The target is the SWIRM domain of lysine-specific histone demethylase 1 homolog 1 from Arabidopsis thaliana.

Target sequence: GKEVDSEALIAMSVGFPVYSLTEEEIEANVVSIIGGKDQANYIVVRNHIIALWRSNVSNWLTRDHALESIRAEHKTLVDTAYNFLLEHGYINFGLAPVIKEA

Starting minibinder sequence: SILAALREQYAGNEVAKEIIKKLKARGLDPEIFLLALAGMRQDEESRRRARPQLRRLARRLGIEDYEEFEEQAERLARQ

Modelled complex:
């Protein structure tokens, strides 16, 4: 809808802008990887992955789990967002055990 | 819940309470800080994953000495 969705609100509470890329994402060349036309979809996917991890911080969020809830045509967006979030410490920190990604 | 347990663990710690209060005042979820503390008390891989969050928190709180802040976080994590 036109209201700020609940996943965007969660992303805001952990320091992300509502509907834009962070400076870190720009510096990591996220747009280069996904293409400029997919920026809006990438942001939705990024916010969803953050929310998914925040829903169960006791467990390591795997790439496969992040993919389960997203259309197969958006796999590149999931891979890009997951890699960025993991590499920059936005997910899978704290109580999550270190488990190799399956 | 694990987050509830972390909140209870630090409920009487004045340093942690002040940091949590400042984060709430800035519209940030203090659970990020609690999770980072939990990571700092685990193995080196977990500490490595928590450090970026501590640096982000330091920047948002206006703390210039990241090393001092990280040492404080380590002390809090060990109580």
């Amino acid at each position: 809808g036109k209201e700020v969705d609940s996943e965007a609100l969660i992303a805001m509470s952990v320091g992300f802008p509502v509907y834009s890329l962070t400076e870190e994402e720009i510096e990591a060349n996220v747009v280069s990887i996904i293409g400029g036309k997919d920026q809006a979809n990438y942001i939705v996917v990024r916010n969803h992955i953050i929310a998914l991890w925040r829903s169960n911080v006791s467990n390591w969020l795997t790439r496969d789990h992040a993919l389960e809830s997203i259309r197969a045509e958006h796999k590149t967006l999931v891979d890009t967002a997951y890699n960025f979030l993991l590499e920059h410490g936005y997910i899978n920190f704290g109580l999550a055990p270190v488990i190799k990604e399956a | 819940s694990i987050l509830a347990a972390l909140r209870e663990q630090y409920a009487g710690n004045e340093v942690a309470k002040e940091i949590i209060k400042k984060l709430k005042a800035r519209g940030l979820d203090p659970e990020i800080f609690l999770l980072a503390l939990a990571g700092m008390r685990q193995d080196e891989e977990s500490r490595r994953r928590a450090r970026p969050q501590l640096r982000r928190l330091a920047r948002r709180l206006g703390i210039e000495d990241y090393e001092e802040f990280e040492e404080q976080a380590e002390r809090l994590a060990r109580q």

All structures and binding outcomes here are computed predictions; none has been measured.

P52L+R60S, both in binder helix 4, appears to have no real effect on predicted binding. Leucine, like proline, only grazes target H88. Serine gives up R60's packing and backbone hydrogen bond with target G15. Elsewhere, binder G39 gains a backbone hydrogen bond to target G94, so gains and losses may cancel. The starting design remains the baseline.

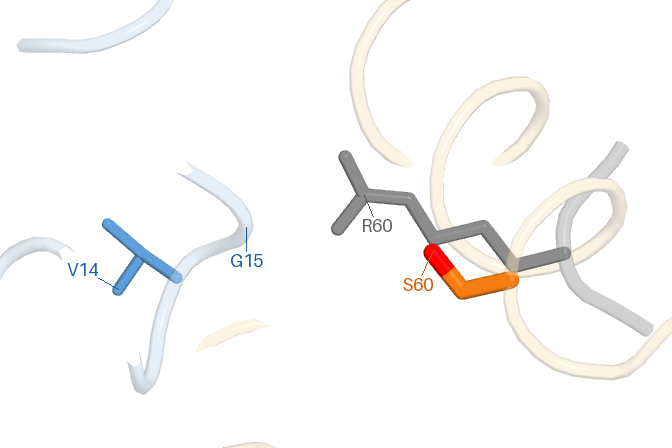
R60S beside target V14 and G15, with the old side chain gray, the new one orange and target residues blue. Dashes in these pictures mark polar contacts in a single prediction; the text counts only contacts that most of the models share.

Here's my read on L28R+P52M: probably a gain in predicted affinity. In a binder loop, R28 rests against target G15, which leucine only skims. In helix 4, M52 turns a marginal contact with target H88 into real packing. Longer, flexible side chains plausibly reach these surfaces better, though neither replacement can be credited alone. Both enter the baseline.

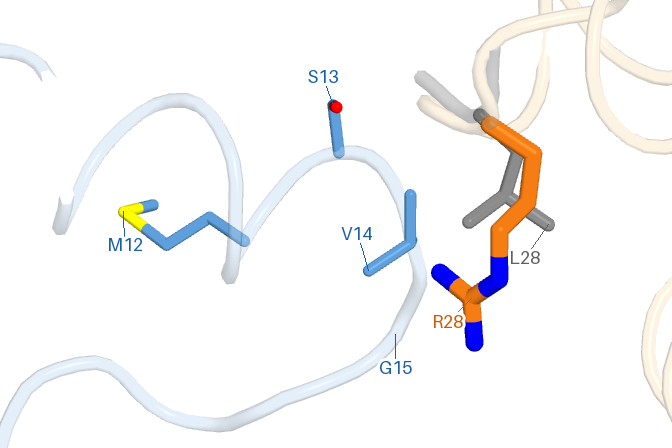
L28R with target M12, S13, V14 and G15.

The R28G+M52H design's affinity is estimated to be far lower than the baseline's. It removes the side chains lying against target G15 and H88, and no reliable bound arrangement emerges. Glycine may also loosen the binder loop, but there are no trustworthy new contacts to check this against. I keep R28 and M52.

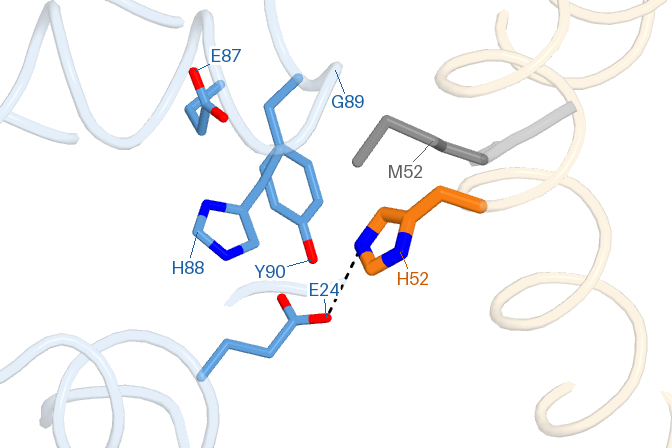
M52H near target E24, H88 and Y90.

Once L3F+S46W+R56N is made, the binder is expected to grip the target far more loosely. The model cannot place it with confidence. In the baseline, L3 of helix 1 touches target V57, and S46 of helix 4 brushes target P97. Binder R56 forms a salt bridge with target E24 and hydrogen bonds with Y90 and the H88 backbone. Short, neutral asparagine is unlikely to do the same, although either new aromatic could also be responsible. The baseline stands.

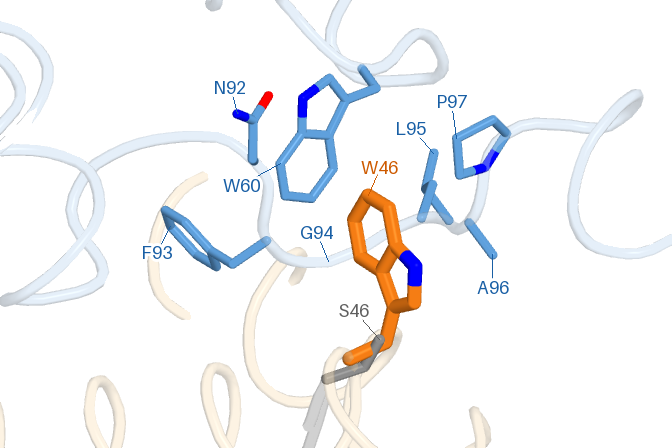
S46W with target W60 and the loop from N92 to P97.

For the modelled complex, R28M+L35I is an affinity-reducing change. Loop residue 28 loses its charge and shifts from target G15 to V14. In helix 3, I35 retains leucine's contacts with target W53, V57 and F93 and adds G94. Binder D29 stops packing against target S13, and binder Q53 loses its hydrogen bond to target G89. Other contacts form, however, so the cause is unclear. Neither replacement is kept.

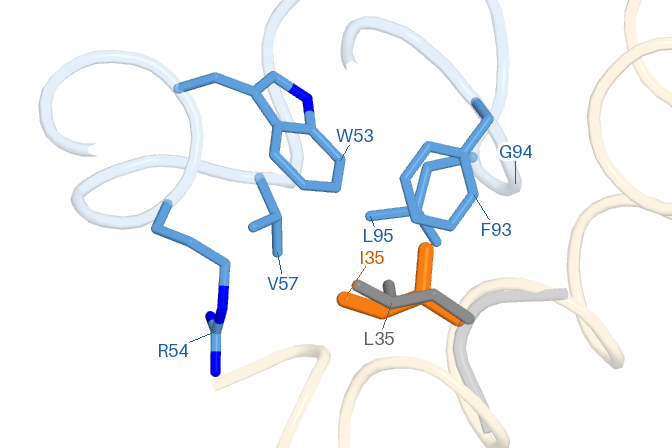
L35I among target W53, V57, F93 and G94.

Assuming the binder acquires R49L+M52H, the complex is predicted to be much less stable. From helix 4, R49 lies against target W60, L86, G89 and F93 and hydrogen bonds to the N92 backbone. Leucine, shorter and without a side-chain donor, keeps only G89. H52 also loses methionine's hold on target H88. Both losses plausibly weaken this helix's footing, and the baseline is unchanged.

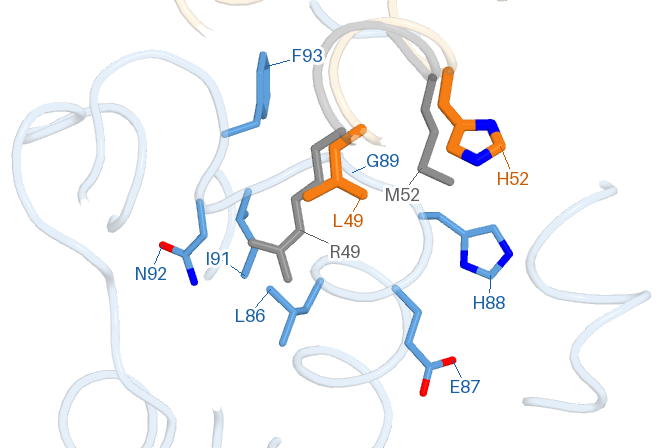
R49L+M52H with target L86, H88, G89, N92 and F93.

S46W+R49V appears to impair predicted binding severely. This helix 4 design yields no dependable complex. Valine presumably cannot span the target surface that R49 covers or bond to target N92, while tryptophan may crowd the nearby target loop. Their effects cannot be separated, and both are dropped.

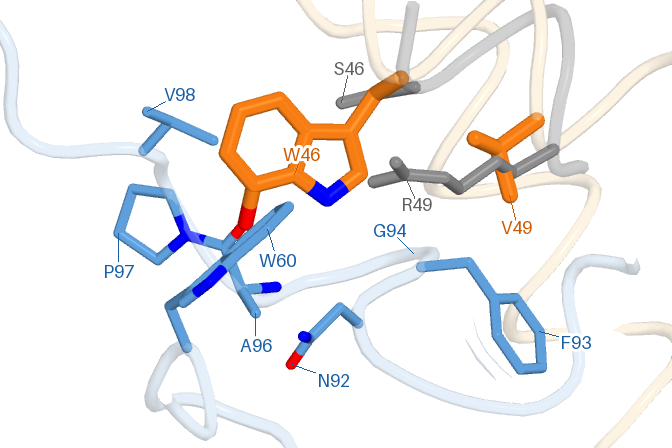
S46W+R49V near target W60, N92, F93 and P97.

My read on M52N+Q53F, both in helix 4: probably a large loss in computed affinity. N52 hydrogen bonds to the backbone of target E87 and H88, and F53 adds target Y90 to glutamine's F93 contact. Farther away, binder L3 and I32 lose their packing against target V57 and V14, respectively. Accommodating the rigid ring may shift the binder, but the local contacts do not explain the loss. The baseline stays.

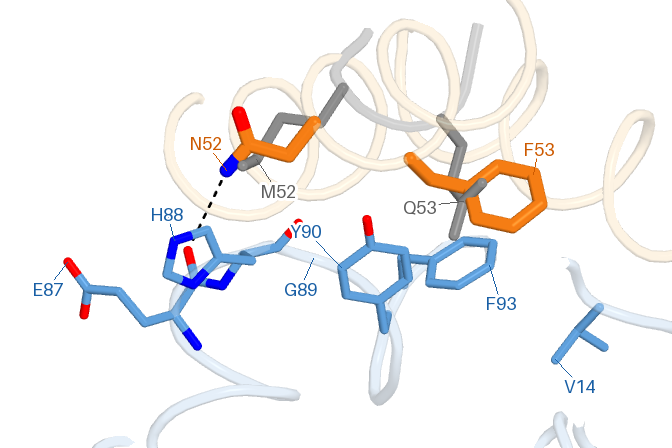
M52N+Q53F with target E87, H88, Y90 and F93.

The affinity of L35I+D43H+M52L is estimated to be close to the baseline's. I35 holds target W53, V57 and F93, and L52 preserves packing against target H88. Loop residue 43 is peripheral before and after. These hydrophobic exchanges seem tolerated, which hints that R28M contributes to the earlier loss with L35I. Nothing is carried forward.

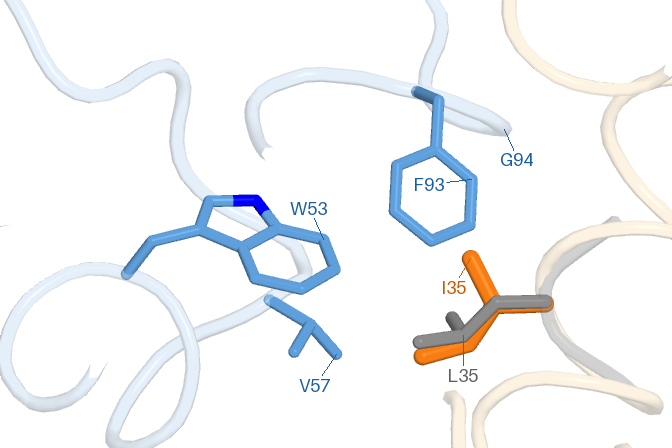
L35I beside target W53, V57, F93 and G94.

Once Q42V+R56L is made, the binder is predicted to hold the target much more loosely. Its bound position is uncertain. Loop residue Q42 only skims target G94 and L95 in the baseline, whereas R56 makes polar bonds to target E24, H88 and Y90 that a leucine side chain cannot. I suspect the lost arginine, although no design changes it alone. Both replacements are set aside.

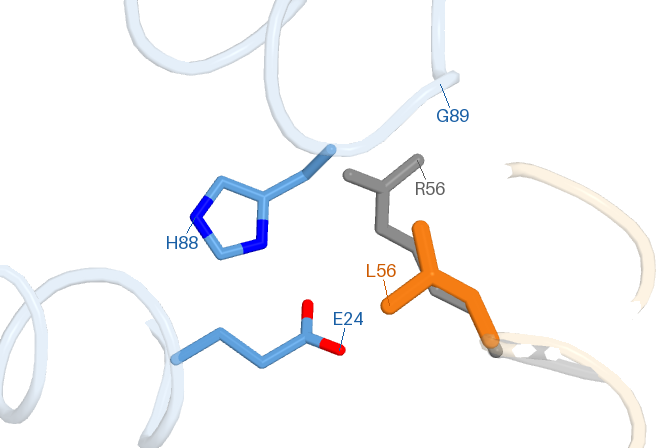
R56L near target E24, H88 and G89, with the old binder laid onto the new pose.

For the binder in complex with the target, E31Y+L35N in helix 3 is computed to reduce affinity. Y31 trades a salt bridge with target R54 for packing against V14, R54, V57 and F93 and a hydrogen bond to W53. N35 leaves target W53 and bonds to the F93 and L95 backbone. Losing a charge pair and burying a polar amide may cost more than these contacts repay. I keep E31 and L35.

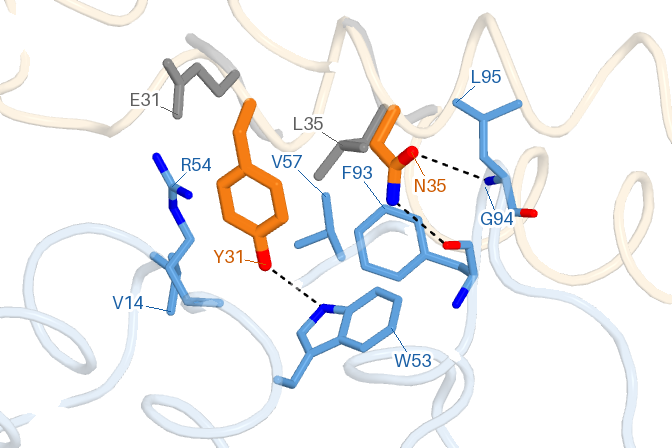
E31Y+L35N with target W53, R54, V57, F93 and L95.

With A36E+M52D+Q53L in the binder, the complex is expected to be far less stable. No convincing binding geometry is found. In helix 3, E36 puts a charge where alanine grazes target F93. In helix 4, D52 puts another where methionine meets target H88, and L53 removes the amide that bonds to target G89. Stripping water from the new carboxylates could be costly. The baseline holds.

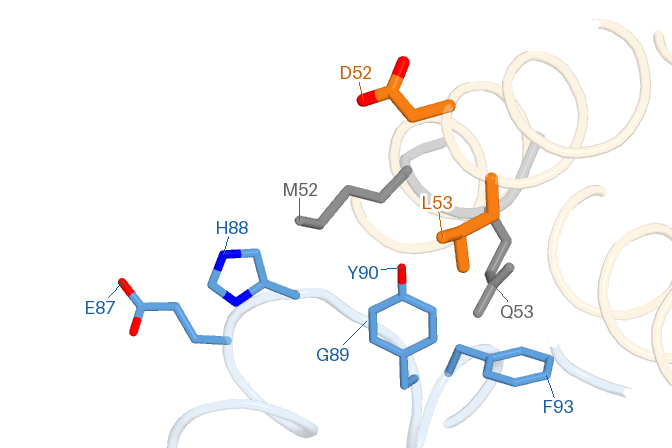
M52D+Q53L beside target H88, G89, Y90 and F93.

I2H+I32L appears to improve predicted binding. In helix 1, I2 touches only target L95, whereas histidine also reaches V57, S58 and A96 and hydrogen bonds to the G94 and A96 backbone. A polar ring seems suited to this loop's exposed backbone. In helix 3, L32 keeps target V14 but releases R54 and F93. Binder Q42 also gains hydrogen bonds to target G94 and L95. The contacts point toward H2 without isolating it, and both replacements join the baseline.

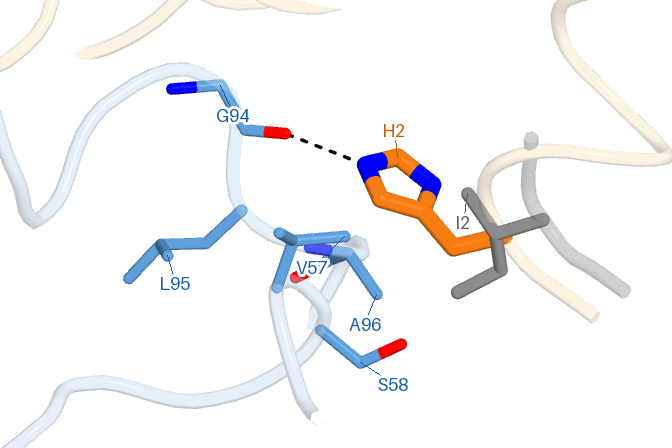
I2H with target V57, S58, G94, L95 and A96.

Here's my read on S46D+Q53M+R60W, all in helix 4: probably a slight gain in predicted affinity. S46 now hydrogen bonds to the target G94 backbone; aspartate keeps that bond, adds one to L95 and touches F93. M53 extends its packing from target F93 to Y90. W60 covers target V14 and G15, where the baseline's R60 has no lasting contact. Binder Q42 lets go of target G94, and binder R49 of target F93, perhaps limiting the benefit. All three replacements are kept.

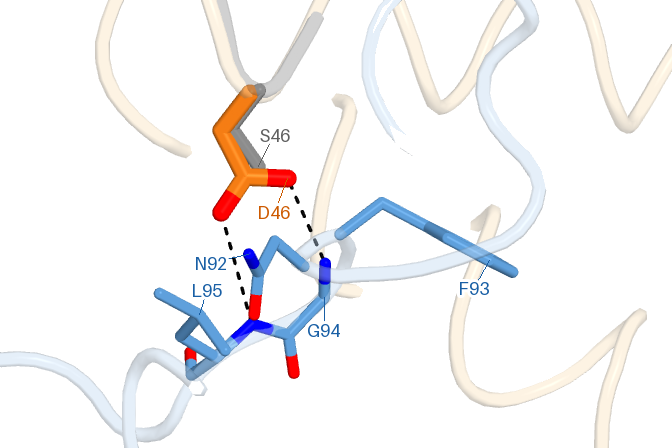
S46D with target N92, F93, G94 and L95.

The best design overall carries I2H+L28R+I32L+S46D+P52M+Q53M+R60W. It is predicted to bind far better than the starting design, with a confidently modelled interface.

Final sequence: SHLAALREQYAGNEVAKEIIKKLKARGRDPELFLLALAGMRQDEEDRRRARMMLRRLARWLGIEDYEEFEEQAERLARQ

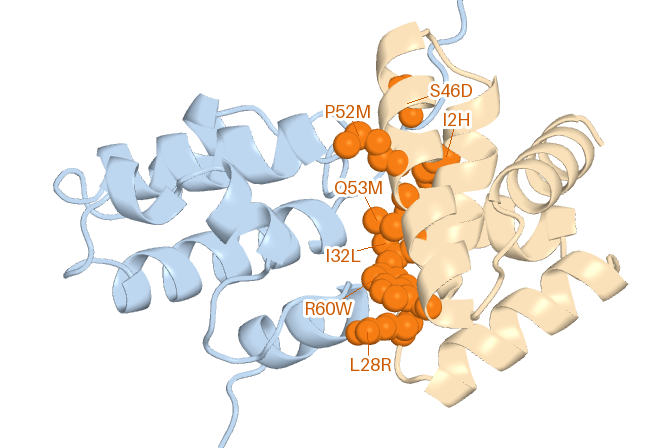
The whole final complex, target pale blue and binder pale orange, with side chains that differ from the start as orange spheres.

The predictions favor a binder that combines hydrophobic packing with hydrogen bonds to the target's loop backbones. On helix 4, they favor arginine at 49 for target W60, L86 and N92, and at 56 for target E24, H88 and Y90. Methionine or leucine at 52 suits target H88. On helix 3, they favor aliphatic side chains at 32 for target V14 and at 35 for target W53, V57 and F93, while acidic binder D29 and E31 pair with target R54.

Other preferences rest on replacements that help in combination: binder H2 and D46 bond to the target backbone around G94, binder R28 and W60 meet the target stretch from M12 to G15, and binder M53 lies against target Y90 and F93. The predictions disfavor designs that remove R28, R49 or R56, put histidine, asparagine or aspartate at 52, place tryptophan at 46, or exchange E31 and L35 for tyrosine and asparagine. These warnings also come from combined replacements, so each position's share remains an inference.